Reshaping a minibinder against a plasmid stabilisation protein

The starting design is a helical minibinder of 65 residues that rests its first and third helices against a plasmid stabilisation protein from Hyphomicrobiales. No experiment stands behind the structures or binding outcomes described here; all are computed predictions.

Target sequence: MNYNVIFAPKASDDLENLLVYLIDEAGPETARNHVGKIVDYCLSFETLPERGAVRDDLRPGLRVVGYRGKASIAFVVEENIVSIPRVFPSRPRRPLRR

Starting design: MNKFLEIMAKKLLKDHPEIKEWYEKLIKEYGLDTKEGQKIVLEHLKEKSKELNKEMKRRIFDGLQ

Computed backbone of the complex, before any changes:
């Protein structure tokens, strides 16, 4: 049985914010491609979801995995469910200017 | 009751409260008292989860207007 991937509302917001940021930095075509690949990578957790580093210190069962230096995906595997509470930008995302 | 079903329903309803009426109708139709009903309900939950993921993708990319 494959795992079912569930995005929390905050994770969906994180992805929207990353898309807006990447549009500003790299244009809409590149931004759509990058965020689309991040979403598809998250959905790939349907198989072999036990990736990345275990971060039980932050939250029991939490794992964090990086995707190509562009994003860090926080997730929890429970039964046949992969829950994604957050998606954090990595180095390419700029802090607030000025 | 099937543990997978219980956890999946709880997470989907927490993250997507708008599907509550749909879920209530689903369990009224098939029931959670039997393993056959639980199996059917679980398969519908899996399909709904994938549908919700597709809707999330659409919402994110539609926000580029």
């Amino acid at each position: 049985m494959n795992y079912n991937v569930i995005f929390a509302p905050k994770a969906s917001d994180d992805l929207e914010n990353l898309l807006v940021y990447l549009i500003d930095e790299a244009g809409p075509e590149t931004a759509r491609n990058h965020v689309g690949k991040i979403v598809d990578y998250c959905l790939s957790f349907e198989t072999l979801p036990e990736r990345g580093a275990v971060r039980d210190d932050l939250r029991p069962g939490l794992r964090v995995v990086g995707y190509r230096g562009k994003a860090s995906i926080a997730f929890v595997v429970e039964e046949n469910i992969v829950s994604i509470p957050r998606v954090f930008p990595s180095r390419p995302r700029r802090p607030l200017r000025r | 009751m099937n543990k997978f079903l219980e956890i999946m329903a709880k997470k989907l309803l927490k993250d997507h409260p708008e599907i509550k009426e749909w879920y209530e109708k689903l369990i009224k139709e098939y029931g959670l008292d039997t393993k056959e009903g639980q199996k059917i309900v679980l398969e519908h939950l899996k399909e709904k989860s994938k549908e919700l993921n597709k809707e999330m993708k659409r919402r994110i990319f539609d926000g580029l207007q």

Binder residues are spelled out in full, while target residues take three-letter names. Helix 1 lies across the target's strands and loops, around Ile6 and Glu78 to Ser83. Helix 3 hydrogen bonds to the backbone of Val5 through serine 49 and asparagine 53, then sets methionine 56, isoleucine 60, phenylalanine 61 and leucine 64 against the target's helices. Each step modifies the incumbent, meaning the best design so far.

The first step changes isoleucine 7 to asparagine and histidine 16 to threonine. The isoleucine, in helix 1, rests on Glu78, Glu79 and Ile81; the histidine, in a loop, grazes Phe7. The prediction is that the pair weakens binding. Asparagine hydrogen bonds to Glu78 but leaves Ile81, and threonine finds no lasting partner. One polar bond may not repay the lost packing.

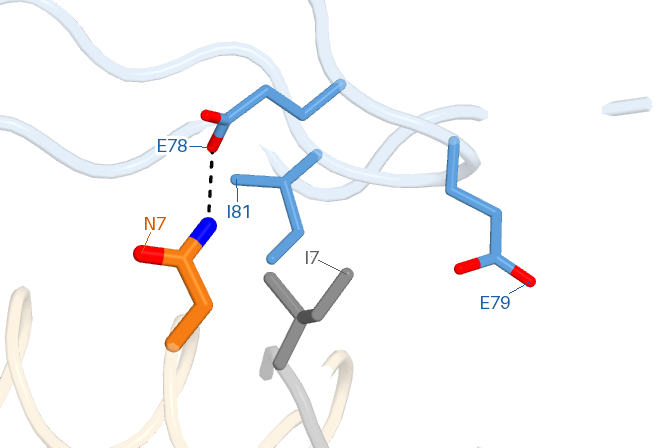
Isoleucine 7 to asparagine near target Glu78, Glu79 and Ile81, with the old side chain gray, the new one orange and target residues blue. These views use one predicted model apiece and draw its polar contacts as dashes; only those that persist from model to model count as bonds in the text.

Next come methionine 56 to tryptophan and leucine 64 to tryptophan. The methionine touches Phe7 and Ser12, the leucine Leu19 and Ile23. This variant is predicted to bind less tightly than the incumbent. Tryptophan 56 adds Leu15, Val39 and a hydrogen bond to Glu16, but tryptophan 64 only brushes Arg32, and isoleucine 60 loses Leu15. The large rings probably disturb the seating of helix 3.

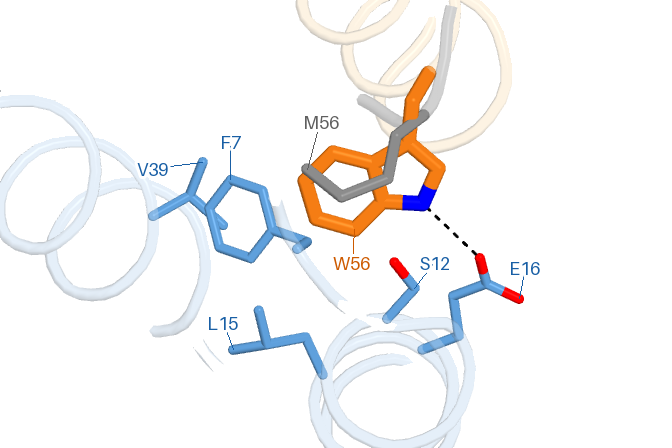
Methionine 56 to tryptophan among target Phe7, Ser12, Leu15, Glu16 and Val39.

The third step takes aspartate 15 to glutamine and asparagine 53 to glutamine. The aspartate meets Pro9; the asparagine touches Phe7 and Leu43 beside its bond to Val5. With both applied, modelled binding is reduced. Glutamine 15 gains Ile6 and Ala8, while glutamine 53 keeps the bond but loses Phe7, perhaps because the longer amide fits less snugly.

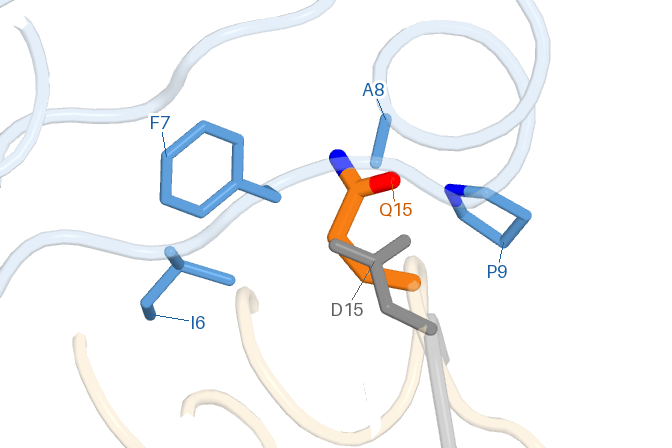
Aspartate 15 to glutamine beside target Ile6 through Pro9.

Methionine 8 to leucine is then paired with isoleucine 60 to alanine. The methionine contacts Asn4 and Ile81, the isoleucine Leu15 and Glu16. These substitutions are expected to weaken binding. Leucine sits on Ile6 and Ile81, but alanine scarcely reaches Leu19, and phenylalanine 61 loses Val35. A lone methyl group likely leaves the helical surface underfilled.

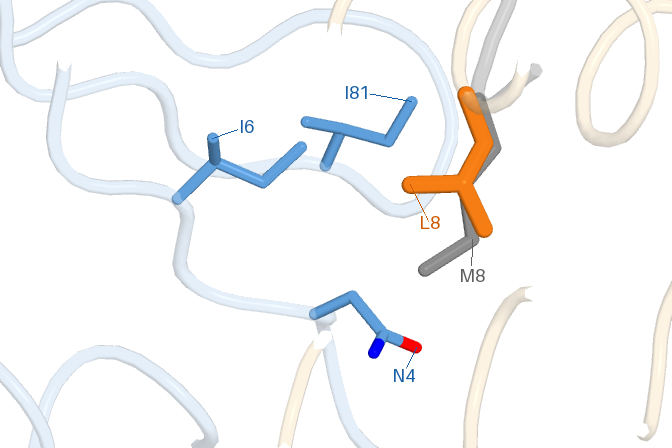
Methionine 8 to leucine with target Asn4, Ile6 and Ile81.

The fifth step changes asparagine 53 to tyrosine, at the Val5 bond, and phenylalanine 61 to alanine, where the ring lies against Leu19, Arg32, Val35 and Gly36. The variant is computed to bind far less tightly than the incumbent. It cannot be placed reliably on the target, so its contacts are unknown. Crowding one site while emptying another is a plausible cause.

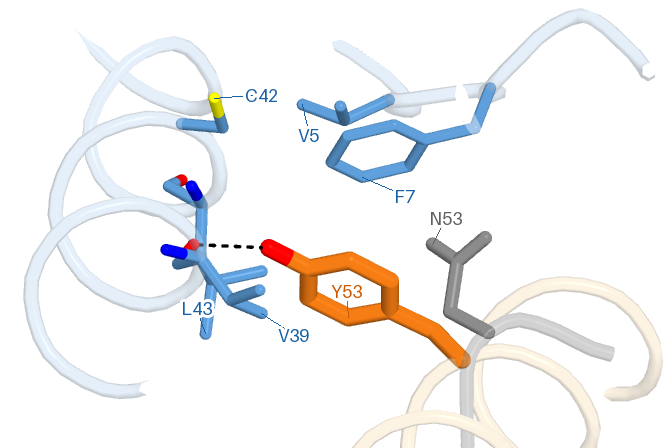
Asparagine 53 to tyrosine near target Val5, Phe7 and Leu43.

Now take isoleucine 7 to threonine and histidine 16 to tyrosine, replacing the residues that rest on Glu78, Glu79 and Ile81 and graze Phe7, respectively. With these applied, predicted binding is enhanced, and both pass into a new incumbent. Threonine, branched like isoleucine but more polar, keeps the same partners on this partly acidic patch. Tyrosine hydrogen bonds to the backbone of Phe7. Either could account for the gain.

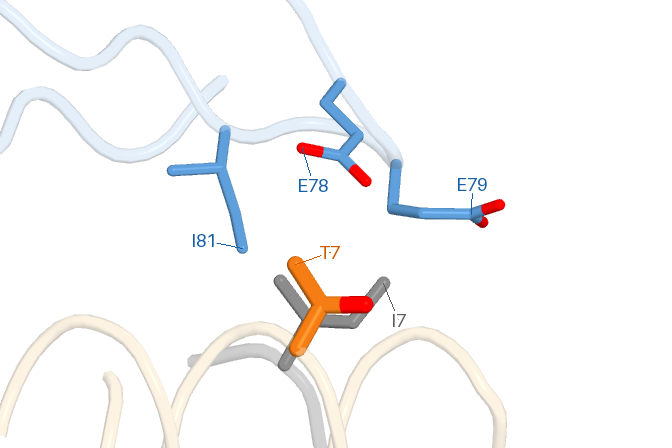
Isoleucine 7 to threonine against target Glu78, Glu79 and Ile81.

The seventh step combines lysine 11 to histidine with asparagine 53 to valine. The lysine forms a salt bridge with Glu78, bonds to Ser83 and touches Ile81; the asparagine holds Val5 and Phe7. The expectation is weaker binding. The binder shifts position, histidine has no stable contact, and valine meets Phe7 and Val39. Valine's side chain cannot hydrogen bond, and losing polar anchors on both helices may explain the shift.

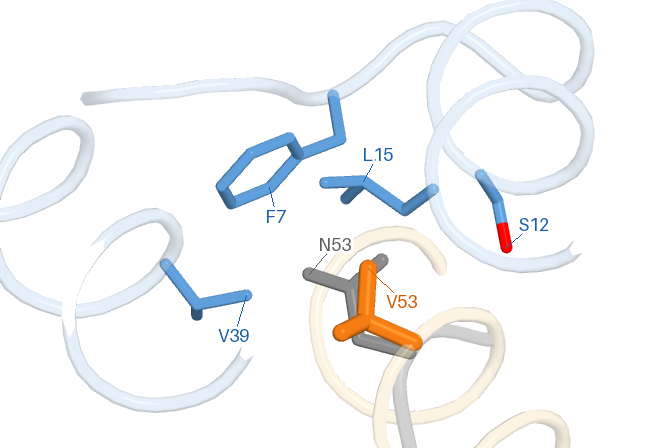
Asparagine 53 to valine near target Phe7, Ser12, Leu15 and Val39, with the old binder overlaid on the new pose.

Two neighbours follow, isoleucine 60 to tyrosine and phenylalanine 61 to leucine. In this incumbent the isoleucine touches Leu15, while the phenylalanine covers Val35 and Gly36 and makes a backbone hydrogen bond with Arg32. This variant is predicted to bind much less tightly. Tyrosine gives up Leu15 for Glu16 and a bond to the Ser12 backbone; leucine touches Arg32 and Gly36. A long ring with a polar tip may suit the Leu15 site poorly.

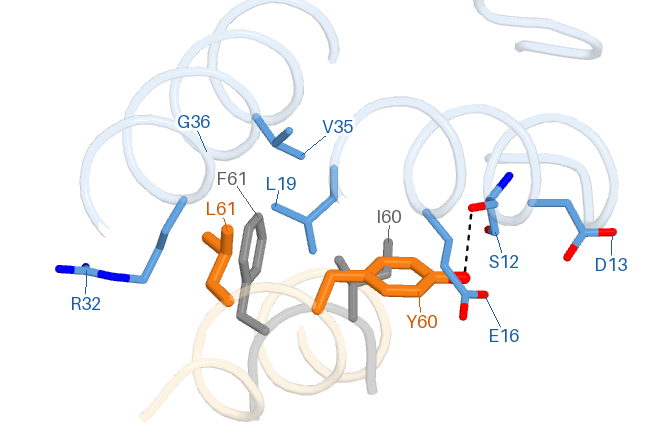
Isoleucine 60 to tyrosine and phenylalanine 61 to leucine near target Ser12, Glu16, Arg32 and Gly36.

The ninth step changes aspartate 15 to asparagine, beside Ala8 and Pro9, and tyrosine 16 to phenylalanine, at the Phe7 backbone bond. With both applied, computed binding is maintained, and the incumbent stays. Asparagine keeps the same partners, while phenylalanine only skims Ile6 and Phe7. Neither the aspartate's charge nor the tyrosine's hydrogen bond appears essential.

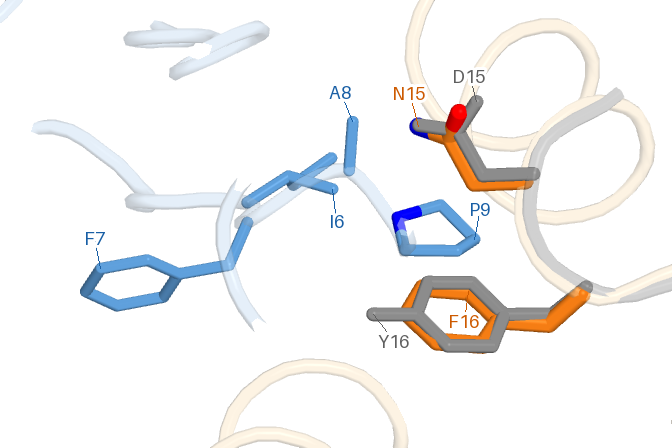
Aspartate 15 to asparagine and tyrosine 16 to phenylalanine along target Ile6 through Pro9.

Next are serine 49 to tyrosine and asparagine 53 to methionine. Here the serine hydrogen bonds to Asn4 and the asparagine to Val5. The prediction is that binding weakens greatly. No dependable bound arrangement emerges, so contacts offer no explanation, though this target strand probably favors small polar partners over bulky ones.

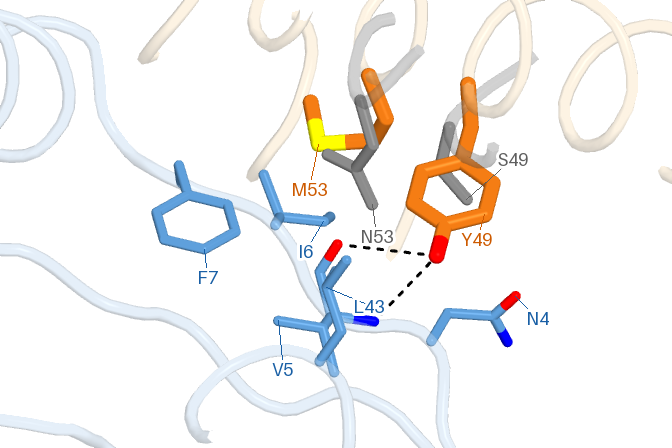
Serine 49 to tyrosine and asparagine 53 to methionine near target Asn4 through Phe7 and Leu43.

The eleventh step takes asparagine 53 to phenylalanine, beside Val5 and Phe7, and phenylalanine 61 to tryptophan, beside Arg32, Val35 and Gly36. The variant is modelled as binding far less tightly than the incumbent. Tryptophan keeps those neighbours, and phenylalanine 53 touches Phe7, Val39 and Leu43 but makes no bond to Val5. Added hydrophobic contact seems a poor exchange for that bond, although tryptophan's bulk may contribute.

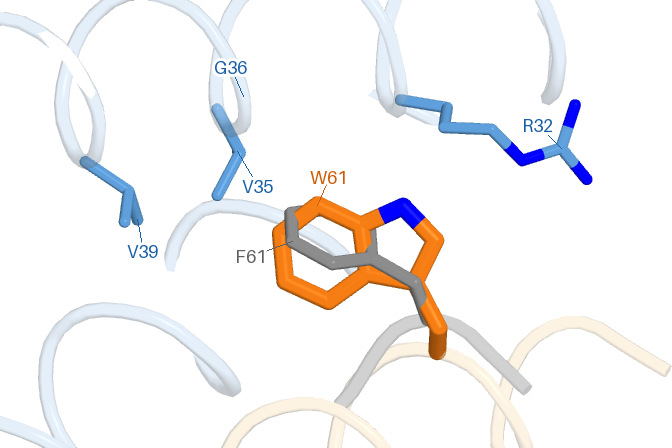
Phenylalanine 61 to tryptophan against target Arg32, Val35, Gly36 and Val39.

Lysine 11 to arginine then accompanies phenylalanine 61 to leucine. The lysine engages Glu78, Ile81 and Ser83, the phenylalanine Arg32, Val35 and Gly36. With these applied, binding is expected to hold level, so neither is kept. Arginine moves to Ile6, near the like-charged Arg59 of the target, and leucine retains the ring's partners. Tolerance of leucine here points to tyrosine 60 as the likelier problem in the eighth step.

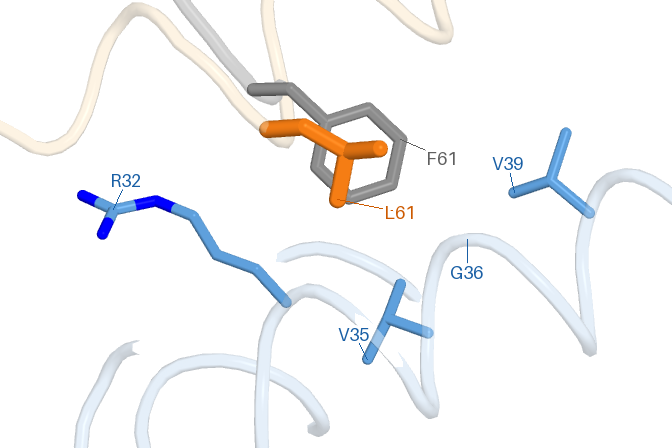
Phenylalanine 61 to leucine against target Arg32, Val35, Gly36 and Val39.

The thirteenth step alters both ends of helix 1, phenylalanine 4 to glutamate and aspartate 15 to tyrosine. The phenylalanine rests on Asn80 and Ile81, the aspartate on Ala8 and Pro9. The pair is predicted to strengthen binding, and this variant becomes the incumbent. Glutamate keeps only Asn80, but tyrosine spreads over Ile6, Phe7, Ala8, Pro9 and Ser83, and serine 49 regains its Val5 bond. The ring's broad coverage may help, though its effect is not separated from the glutamate's.

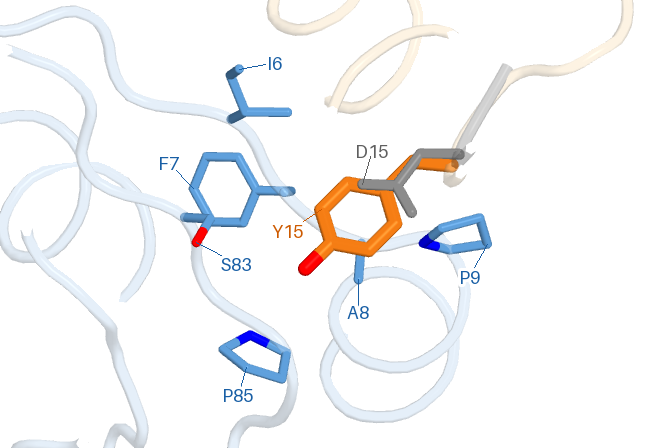
Aspartate 15 to tyrosine beside target Ile6 through Pro9, Ser83 and Pro85.

Then come tyrosine 15 to methionine, on that same patch, and lysine 57 to isoleucine, where helix 3 touches Val39. This variant is computed to bind about as tightly as the incumbent and is not adopted. Isoleucine keeps Val39, while methionine reaches only Ala8 and Pro9. Either the ring's wider coverage is dispensable or the more hydrophobic residue 57 offsets its loss.

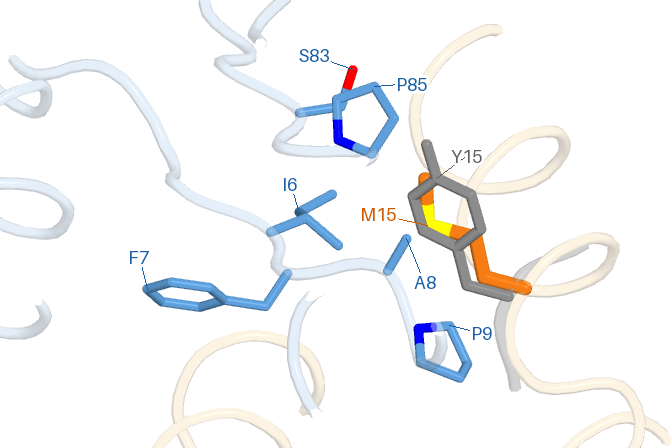
Tyrosine 15 to methionine beside target Ile6 through Pro9, Ser83 and Pro85.

The fifteenth step changes glutamate 4 to leucine, next to Asn80, and threonine 7 to histidine, on Glu78, Glu79 and Ile81. With both applied, predicted binding is reduced. Leucine adds Ile81, but histidine retains only Glu79, and lysine 11 loses its bond to Ser83. A ring at position 7 may fit less well than a compact branched side chain.

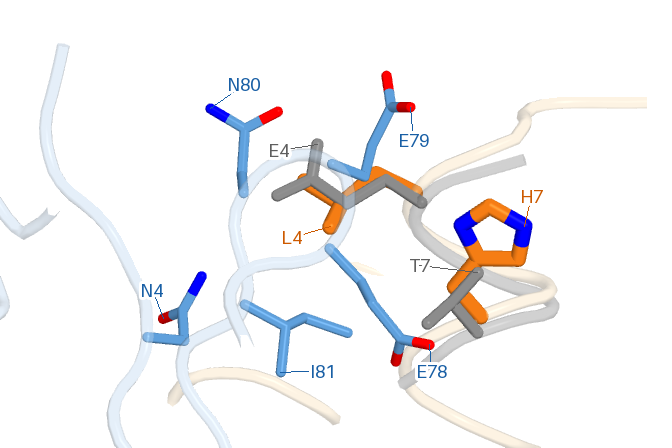
Glutamate 4 to leucine and threonine 7 to histidine near target Asn4 and Glu78 through Ile81.

On helix 3, arginine 59 to lysine joins phenylalanine 61 to isoleucine. The arginine forms salt bridges with Asp13 and Glu16; the ring now touches Leu19, Arg32, Val35, Gly36 and Val39. The prediction is that binding is essentially unchanged, and the incumbent stands. Lysine 59 has no persistent partner, and isoleucine keeps Arg32, Val35 and Gly36. A salt bridge gained between lysine 57 and Asp40 may compensate.

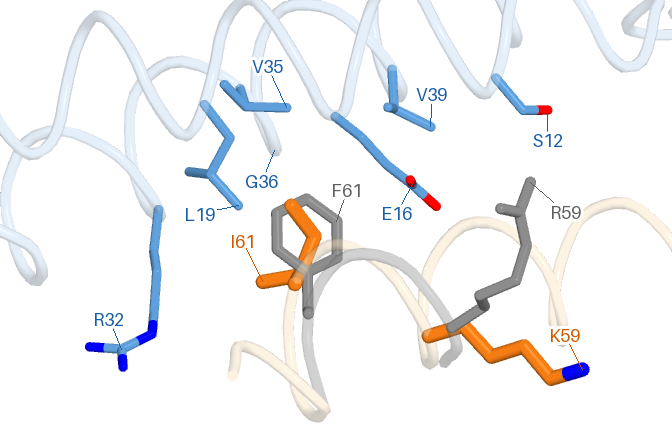
Arginine 59 to lysine and phenylalanine 61 to isoleucine near target Glu16, Leu19, Arg32 and Val35.

The seventeenth step pairs tyrosine 15 to methionine, on the patch around Ala8, with isoleucine 60 to asparagine, against Leu15 and Glu16. The variant is expected to bind far less tightly than the incumbent. Methionine again touches Ala8 and Pro9, while asparagine merely brushes Glu16 and Leu19. Since methionine 15 is tolerated alongside isoleucine 57, lost hydrophobic contact with Leu15 is the likelier cause.

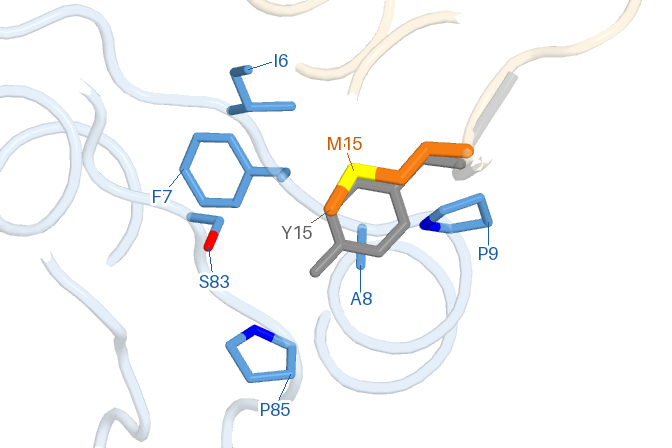
Tyrosine 15 to methionine with target Ile6 through Pro9, Ser83 and Pro85.

Another step takes threonine 7 to tyrosine and arginine 59 to histidine. The threonine sits on Glu78, Glu79 and Ile81, and the arginine pairs with Asp13 and Glu16. With these applied, modelled binding is reduced. Tyrosine keeps its neighbours and hydrogen bonds to Glu78, but lysine 11 loses its bonds to Glu78 and Ser83. Histidine bonds only to Glu16. The tyrosine may displace the lysine, while the mostly neutral histidine offers the acidic pair less attraction.

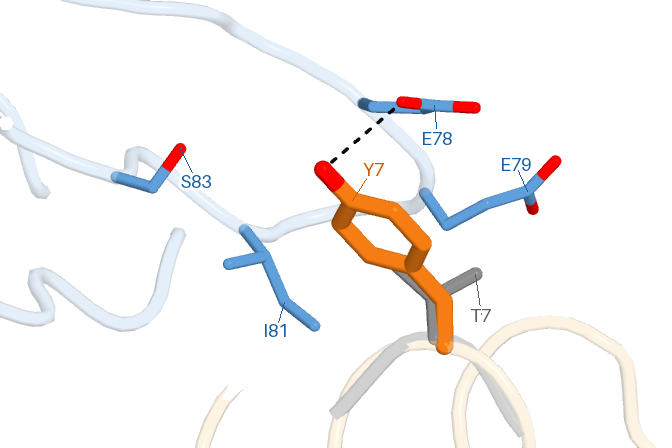
Threonine 7 to tyrosine among target Glu78, Glu79, Ile81 and Ser83.

The best design overall comes from the thirteenth step and carries phenylalanine 4 to glutamate, isoleucine 7 to threonine, aspartate 15 to tyrosine and histidine 16 to tyrosine. It is predicted to bind far better than the starting design, with a confidently modelled interface.

Final design: MNKELETMAKKLLKYYPEIKEWYEKLIKEYGLDTKEGQKIVLEHLKEKSKELNKEMKRRIFDGLQ

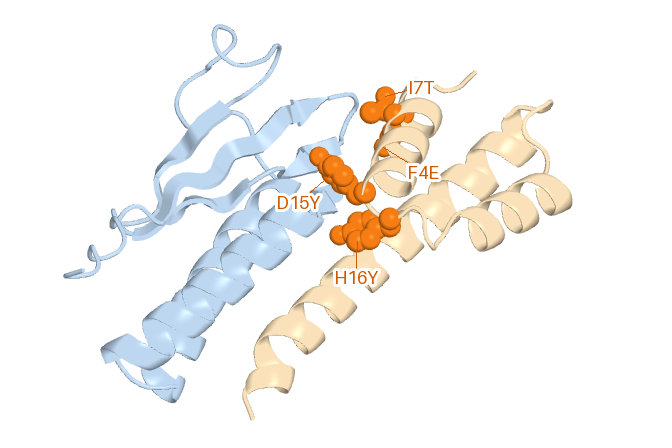
The final complex, with the target pale blue, the binder pale orange and side chains that differ from the start as orange spheres.

Because substitutions come in pairs, preferences at single positions remain inferences. The predictions most clearly favor keeping two residues of helix 3: asparagine 53, a short amide bonded to the Val5 backbone, and isoleucine 60, a medium-sized hydrophobic side chain against Leu15. Every variant that replaces either fares worse. Position 61 appears to need hydrophobic cover for Val35 and Gly36, which phenylalanine, leucine or isoleucine can supply. Arginine 59 complements Asp13 and Glu16, though lysine can be tolerated.

Along helix 1 and its loop, the predictions favor compact threonine at 7, glutamate at 4, a long positive side chain at 11, and tyrosines at 15 and 16, with some latitude at those last two. They disfavor rings at 7, large side chains at 49 and 53, paired tryptophans at 56 and 64, and tiny or polar residues at 60, even where a substitution brings new contacts.